# Interface mutations in an antibody Fv against a bacterial DUF4258 protein

Target, a bacterial DUF4258 domain-containing protein: MARERRLPDDPIGFIQNCVRRGRILWTYHVNMRLASRFIPRETILASVDTYELVEAYPDDKHLPSYLLLARHGSEALHVLFAADIEGDNVRVVTSYRPDPREWQPDMKTRGRKP

Starting Fv: VH: EVTLKESGPALVKPTQTLTLTCTFSGFSLSSSSKWAGWIRQPPGKALEWLANIYYKDDKSYNPSLKNRLTISKDTSKNQVVLTMTNMDPVDTATYYCARGKYIVSDVWGQGTMVTVSS VL: DIQMTQSPSSLSASVGDRVTITCLASEDIESYLAWYQQKPGKAPKLLIYAARLLQSGVPSRFSGSGSGTDYTLTISSLQPEDFATYYCQQNLNGVYTFGGGTKVEIK

Folding the sequences together gives this model.
């Protein structure tokens, strides 16, 4: 019998607490991606209190994942976190600056450009 | 203005349990963006972290002291409580509470000196 | 458990000097590093978080740098109010570890 996938009851709260506690993993591939996009890790960390859900992928291949909006100063980022409830950690899968041509001004809603 | 006030006994005998209370004002412990912790400093020595408590009662303890520490919070009173069992003279220190914001302790209380002696 | 080696343990400096304090972590701490200032009889004050981000209200003469295991606090032009003890602190994996401190004294 396959094990039921554990999902966080409060994905944002779980991710935020993992970030606050330093229970966060940065893979080699994500580090290379952040470097090429000029996205400092500290921007993702310093914005932790601003995280808002954009999209949820509870059926993602390896772990449930959540696309969050993070804001720091005038900068907005999307950060994709994978949530590992059993391991009590989060993994940064990718991050990018949302394209205003693909996102409404709130950067949380996909949509047409006005 | 954010303020933190530590309260508890100034003198504790060896083997007794220390209970310290931190009372917060200027923000709410029910906020998901704020958390709290305790740090101590023996006279003339470096800082030593004890415990943190986060949103939804998520907790972290110093591994070397974990079996002696309990942290809890009472959001209705805007308080955080630390208990430390089996006190010893080496535990003599100033005990600070601190508020956490982001990934760091950004506001500290004035500290309370706790002396452990017979 | 991550060990923090802070150096020097003390230094003497004059007003106007550039001061550099170093912390070495026993493993990559991924920018989970803070710097605190403490004056005698007072609680620590946060200066820098996430290795290089300046806390609100802290003068711009303070700066943090470094990555991986090697981190540095710099005071570009030392002022009279900067004579204090400085601590680094890491907080990766839910465990906080402080460096041993650096006392900055008047030369």
């Amino acid at each position: 019998m396959a094990r039921e996938r554990r999902l966080p009851d409060d994905p944002i709260g779980f991710i935020q607490n993992c970030v606050r506690r330093g229970r966060i993993l940065w893979t080699y591939h994500v580090n290379m991606r952040l470097a090429s996009r000029f996205i400092p890790r500290e921007t993702i960390l310093a914005s932790v209190d601003t995280y808002e859900l954009v999209e949820a992928y509870p059926d993602d291949k390896h772990l449930p994942s959540y696309l969050l909006l993070a804001r720091h100063g005038s900068e907005a980022l999307h950060v994709l976190f994978a949530a590992d409830i059993e391991g009590d950690n989060v993994r940064v899968v990718t991050s990018y600056r949302p394209d205003p041509r693909e996102w409404q001004p709130d950067m949380k809603t996909r949509g047409r450009k006005p | 203005e954010v303020t933190l006030k530590e309260s508890g006994p100034a003198l504790v005998k060896p083997t007794q349990t220390l209970t310290l209370t931190c009372t917060f004002s200027g923000f709410s412990l029910s906020s998901s963006s704020k958390w709290a912790g305790w740090i101590r400093q023996p006279p003339g020595k470096a800082l030593e972290w004890l415990a943190n408590i986060y949103y939804k009662d998520d907790k972290s303890y110093n591994p070397s002291l974990k079996n002696r520490l309990t942290i809890s919070k009472d959001t209705s009173k805007n308080q955080v409580v630390l208990t430390m069992t089996n006190m010893d003279p080496v535990d003599t220190a100033t005990y600070y509470c601190a508020r956490g914001k982001y990934i760091v302790s950004d506001v500290w209380g004035q500290g309370t000196m706790v002396t452990v002696s017979s | 458990d991550i060990q923090m080696t802070q150096s020097p343990s003390s230094l003497s400096a004059s007003v106007g000097d550039r001061v550099t304090i170093t912390c070495l972590a026993s493993e990559d701490i991924e920018s989970y590093l803070a710097w605190y200032q403490q004056k005698p009889g007072k609680a620590p004050k946060l200066l820098i978080y996430a290795a290089r981000l300046l806390q609100s209200g802290v003068p711009s003469r303070f700066s943090g740098s470094g990555s991986g295991t090697d981190y540095t606090l710099t005071i570009s032009s030392l002022q009279p109010e900067d004579f204090a003890t400085y601590y680094c602190q890491q907080n990766l994996n839910g465990v906080y570890t402080f460096g041993g401190g650096t006392k900055v004294e008047i030369k």

The site includes a target helix bearing N17, V19, R20 and R21, and the following loop from G22 to W26. A second helical stretch presents hydrophobic L45, A46 and V48 between acidic E42 and D49. Numbering is sequential along each chain. All structures and binding effects described here are computed, not measured.

## The helix end and loop around target G22

The first mutant combines heavy-chain Y to F at position 54 with light-chain Y to R at position 49. Y54, in CDR-H2, lies against target R20 and R21, while framework Y49 meets target A46. Predicted binding is far weaker than for the starting design, which remains the current lead. No reliable complex emerges, so the lost hydroxyl and the added charge are both possible causes.

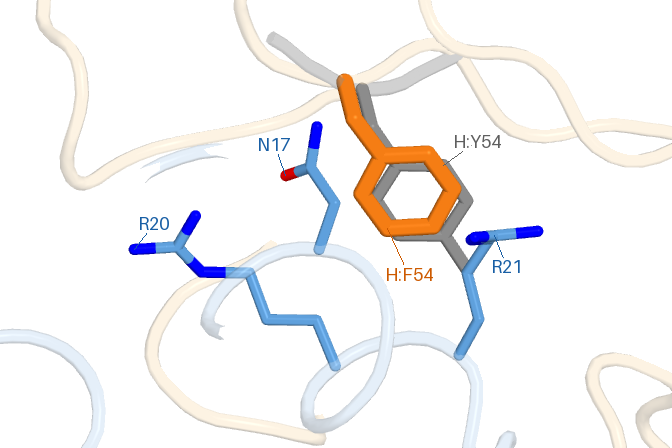
Heavy-chain Y to F at position 54 near target N17, R20 and R21, with the old side chain gray, the new one orange and target residues blue. Only one of the repeated predictions is pictured each time, with dashes for its possible hydrogen bonds; the description keeps to bonds found in a majority of the models.

Heavy-chain S to G at position 32 (CDR-H1) comes with light-chain G to L at position 94 (CDR-L3). The original residues hydrogen-bond through their backbones to target R20 and R21, respectively. Predicted binding is about the same. Both bonds survive, presumably because neither needs a side chain. Light-chain L94 gains contact with target R21 and R23, while some heavy-chain contacts with target N17, R20 and D49 disappear.

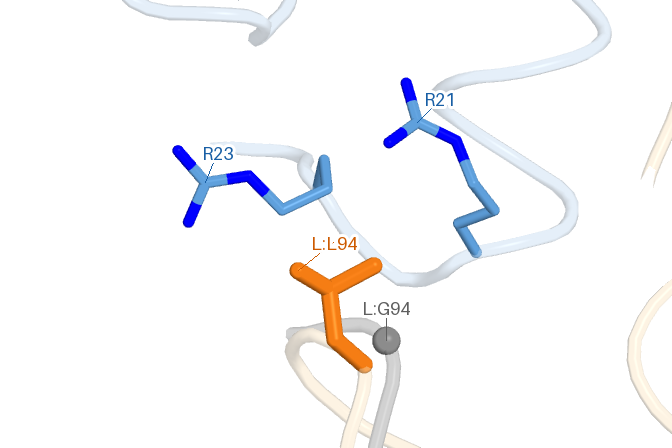
Light-chain G to L at position 94, with target R21 and R23.

Light-chain Y to Q at position 32 replaces a CDR-L1 tyrosine that hydrogen-bonds to the target V19 backbone and rests against G22, I24 and L45. The mutant is a far poorer predicted binder. It cannot be placed reliably, which suggests that a polar amide does not substitute for the ring.

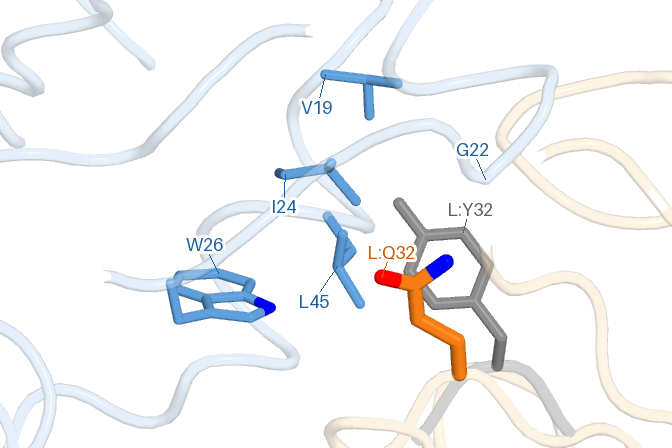
Light-chain Y to Q at position 32, with target V19, G22, I24, W26 and L45.

Light-chain Y to M at position 32 puts a flexible, hydrophobic side chain at the same spot. This is predicted to impair binding severely. The binding mode is again uncertain, so hydrophobicity alone seems insufficient here.

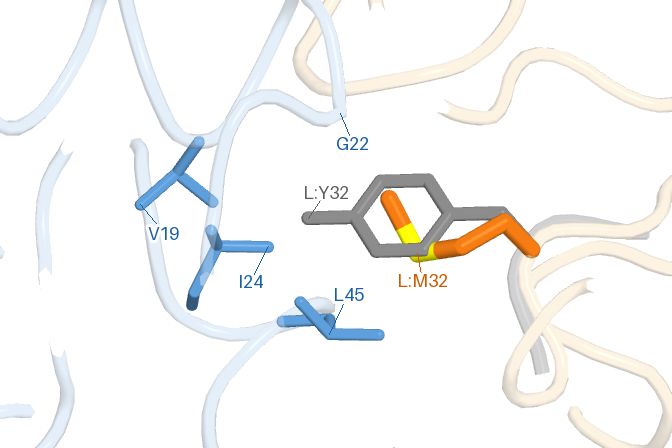
Light-chain Y to M at position 32, with target V19, G22, I24 and L45.

Light-chain G to L at position 94 now appears alone, at the backbone bond to target R21. Predicted binding is essentially unchanged, and the lead keeps glycine. Leucine again touches target R21 and R23, and light-chain N93 bonds to R23. These gains may be offset as heavy-chain D58 loses its salt bridge to target R21 and heavy-chain Y54 leaves R20.

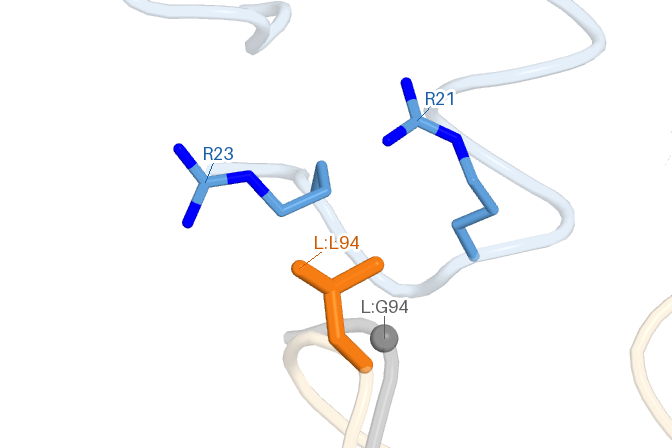
Light-chain G to L at position 94, beside target R21 and R23.

## Contacts around the rim

In CDR-L2, light-chain A to I at position 50 and L to H at position 53 replace residues that both touch target E42. The pair is predicted to impair binding. I50 additionally reaches target L45 and A46, and H53 shifts to A46, but heavy-chain I103 loses L45 and light-chain R52 fits less closely against E42. The added bulk may displace useful neighbors.

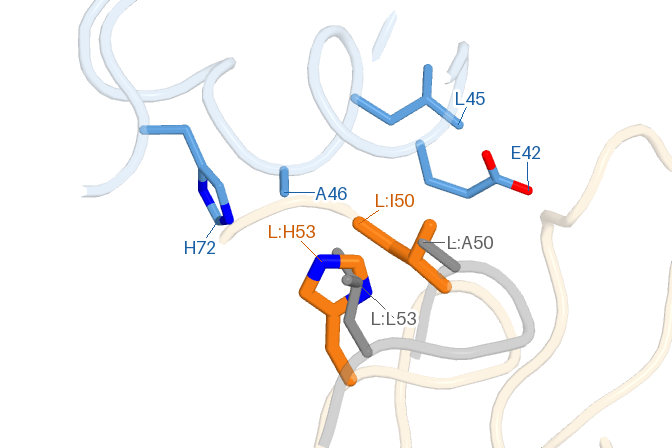
Light-chain A to I at position 50 and L to H at position 53, with target E42, L45 and A46.

Light-chain L to D at position 92 changes a CDR-L3 residue that covers target G22. The result is a poorer predicted binder. Aspartate only grazes target R21 and G22, although light-chain N93 gains a hydrogen bond to R23. A short, charged side chain probably cannot replace the nonpolar contact.

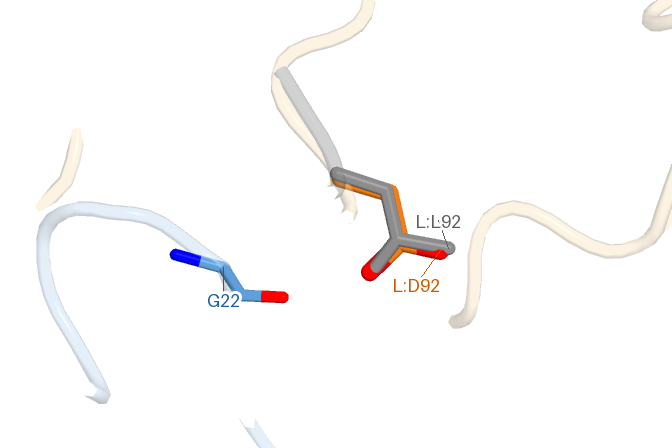
Light-chain L to D at position 92, with target G22.

Heavy-chain Y to W at position 54 enlarges the ring against target R20 and R21. It accompanies light-chain Y to F at position 96, which has no persistent target contact. Predicted binding is much weaker, and no dependable structure results. Both mutants altering heavy-chain Y54 fare badly, hinting at a specific fit for tyrosine, but each carries a second mutation.

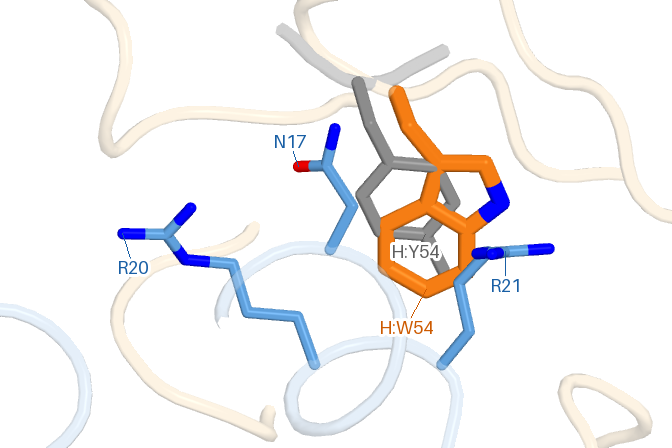
Heavy-chain Y to W at position 54, with target N17, R20 and R21.

Light-chain E to D at position 30 shortens a CDR-L1 side chain that touches and hydrogen-bonds to target W26. Predicted binding holds level. D30 still meets W26 but exchanges the hydrogen bond for a salt bridge with target R41, apparently an even trade.

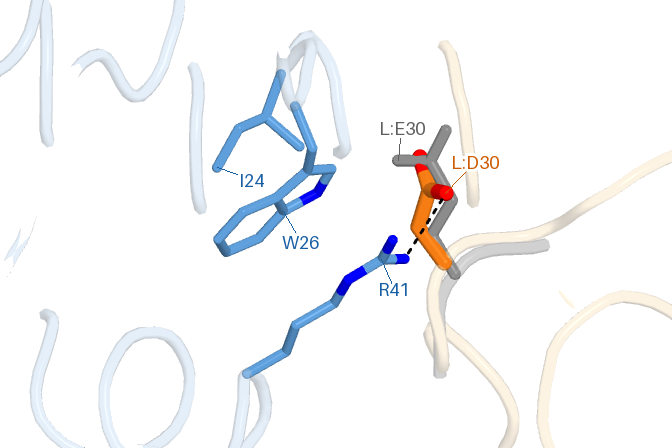
Light-chain E to D at position 30, with target I24, W26 and R41.

## The CDR3 loops

Heavy-chain K to N at position 101 is paired with light-chain N to E at position 91. K101 only brushes target D49, and N91 lightly contacts target R20, R21 and G22. This mutant is a much poorer predicted binder. Without a trustworthy complex, the contacts do not explain why.

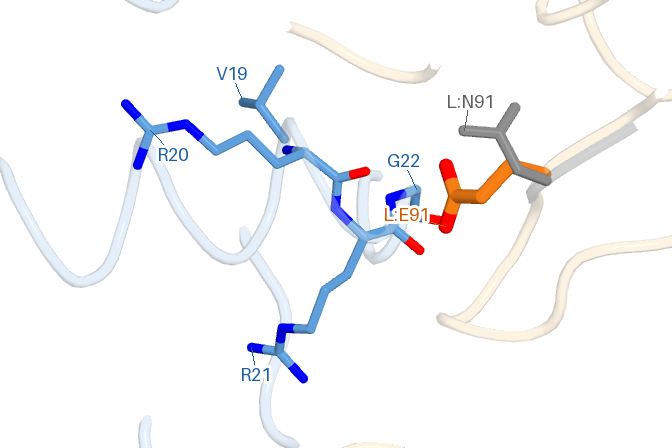
Light-chain N to E at position 91, laid onto the earlier design's pose, with target V19, R20, R21 and G22.

Light-chain N to L at position 91 revisits that marginal contact, together with light-chain N to Q at position 93, whose backbone bonds to that of target G22. There is little change in predicted binding. Q93 retains the bond and reaches target R23, while L91 stays marginal. Light-chain Y96 replaces G94 in bonding to the target R21 backbone, and heavy-chain I103 loses target L45, so gains and losses may cancel.

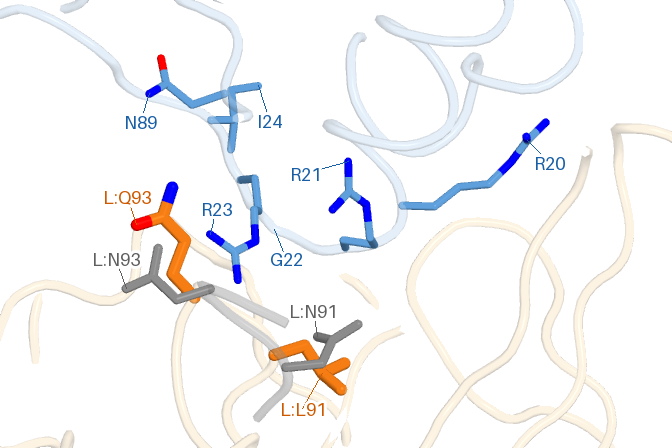
Light-chain N to L at position 91 and N to Q at position 93, with target R20 through I24.

Heavy-chain I to L at position 103 moves a branch in the side chain that meets target V19 and L45. The mutation is predicted to impair binding greatly. No convincing placement is found; since size and hydrophobicity hardly change, the shape of isoleucine probably matters.

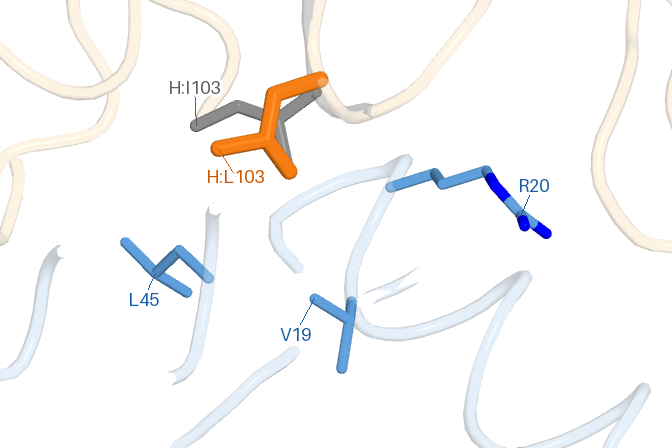
Heavy-chain I to L at position 103, with target V19, R20 and L45.

Heavy-chain Y to K at position 102, still on the starting design, removes a ring lying against target V48 and D49. Predicted binding is stronger, and this mutant becomes the current lead. K102 gives up the ring's contacts and forms a backbone hydrogen bond to D49. A positive charge may suit this acidic neighborhood, although no salt bridge appears.

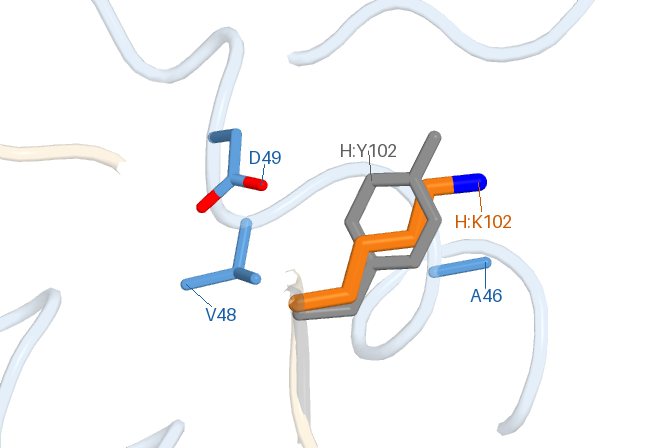
Heavy-chain Y to K at position 102, with target A46, V48 and D49.

## The CDR1 loops and their neighbors

With K102 carried forward, heavy-chain K to E at position 101 joins light-chain S to G at position 31. K101 skims target D49, while S31 contacts and hydrogen-bonds to target E42. Predicted binding is comparable to that of the current lead. E101 sits near the like-charged D49, and G31 loses E42, keeping only faint contact with target R41. These contacts do not explain the tolerance.

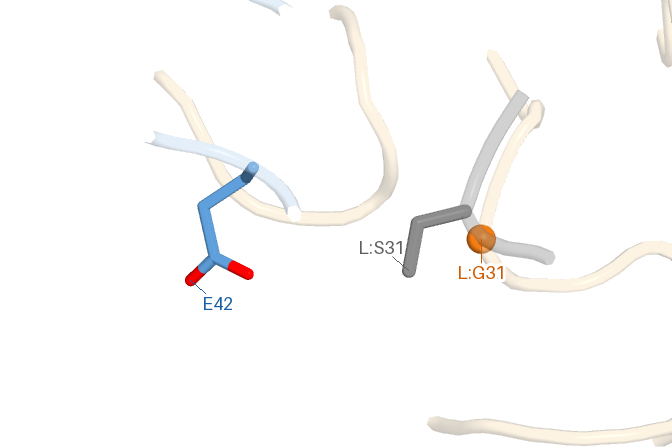
Light-chain S to G at position 31, with target E42.

Heavy-chain S to H at position 33 enlarges a CDR-H1 residue touching target D49. The mutant is neither a better nor a poorer predicted binder. Histidine maintains that contact, which may be why little changes, and heavy-chain Y55 picks up target G13.

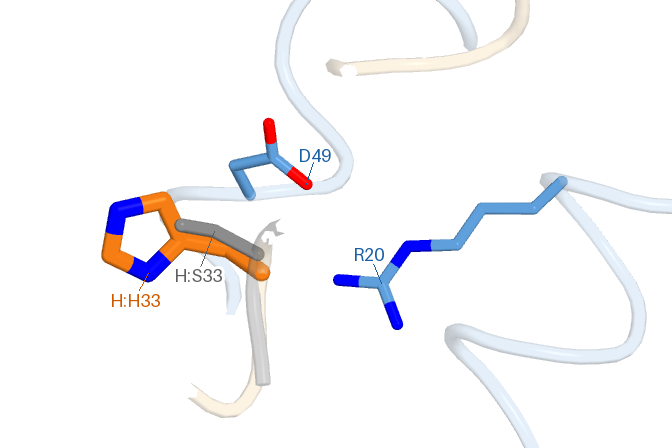
Heavy-chain S to H at position 33, with target R20 and D49.

Light-chain Y to T at position 32 shortens the residue that bonds to target V19 and spans G22, I24 and L45. Predicted binding is far weaker. Threonine scarcely reaches L45, and neighboring light-chain S31 loses target E42. As with glutamine and methionine, the likely deficit is a broad ring holding a hydroxyl within reach of the target backbone.

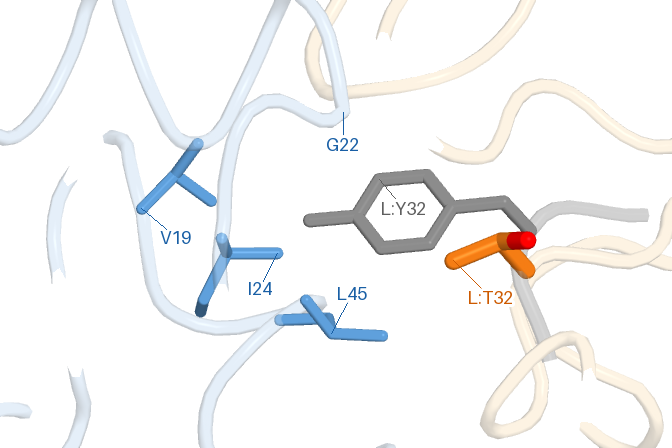
Light-chain Y to T at position 32, with target V19, G22, I24 and L45.

Heavy-chain S to K at position 33 is combined with heavy-chain S to D at position 60, in CDR-H2. S33 touches target D49, while S60 hardly reaches target R21. The pair is predicted to improve binding, and both mutations enter the current lead. K33 stays against D49, D60 forms a salt bridge with R21, and heavy-chain D58 settles against that arginine too. Better charge matching is a plausible reason, but neither mutation is tested alone.

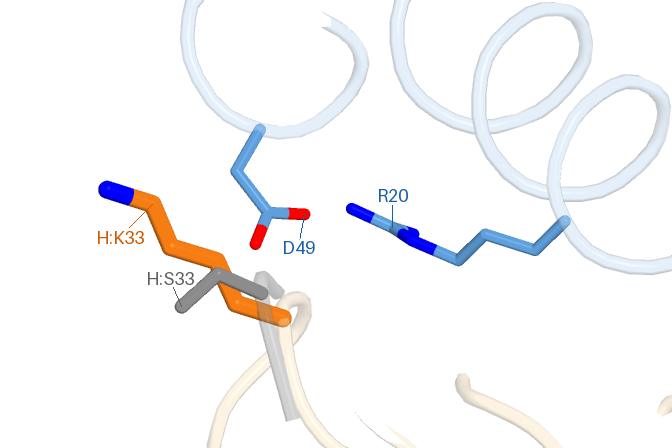
Heavy-chain S to K at position 33, with target R20 and D49.

## The whole interface

The best design carries heavy-chain K33, D60 and K102, with the light chain unchanged. It is a far better predicted binder than the starting Fv, and its interface is modelled with confidence. In this model, K102 touches target V48, and its backbone bond to D49 is not evident.

Final Fv: VH: EVTLKESGPALVKPTQTLTLTCTFSGFSLSSSKKWAGWIRQPPGKALEWLANIYYKDDKDYNPSLKNRLTISKDTSKNQVVLTMTNMDPVDTATYYCARGKKIVSDVWGQGTMVTVSS VL: DIQMTQSPSSLSASVGDRVTITCLASEDIESYLAWYQQKPGKAPKLLIYAARLLQSGVPSRFSGSGSGTDYTLTISSLQPEDFATYYCQQNLNGVYTFGGGTKVEIK

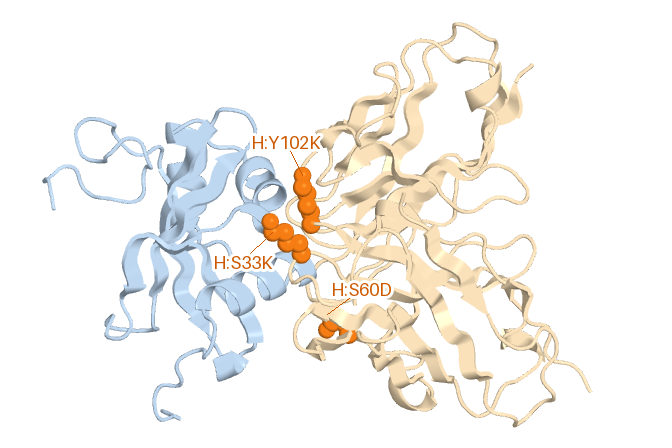
The final complex, with the target pale blue, the binder pale orange and side chains that differ from the start as orange spheres.

The predictions favor a closely fitted center over target V19 and L45: tyrosine at light-chain position 32 and isoleucine at heavy-chain position 103. They also favor nonpolar leucine at light-chain position 92, against target G22. Tyrosine at heavy-chain position 54 seems worth keeping, though that evidence comes from paired mutations.

Around this center, they favor complementary charge: lysine at heavy-chain position 102 near target D49, and the combination of heavy-chain K33 and D60 facing target D49 and R21. Backbone-bonding residues at heavy-chain position 32 and light-chain positions 93 and 94 tolerate the substitutions tried, and either acid serves at light-chain position 30.

The predictions argue against removing the light-chain Y32 ring, rebranching heavy-chain I103 or placing aspartate at light-chain position 92. They also disfavor light-chain I50 with H53, and heavy-chain N101 with light-chain E91. Added contacts appear to bring little when they displace existing ones.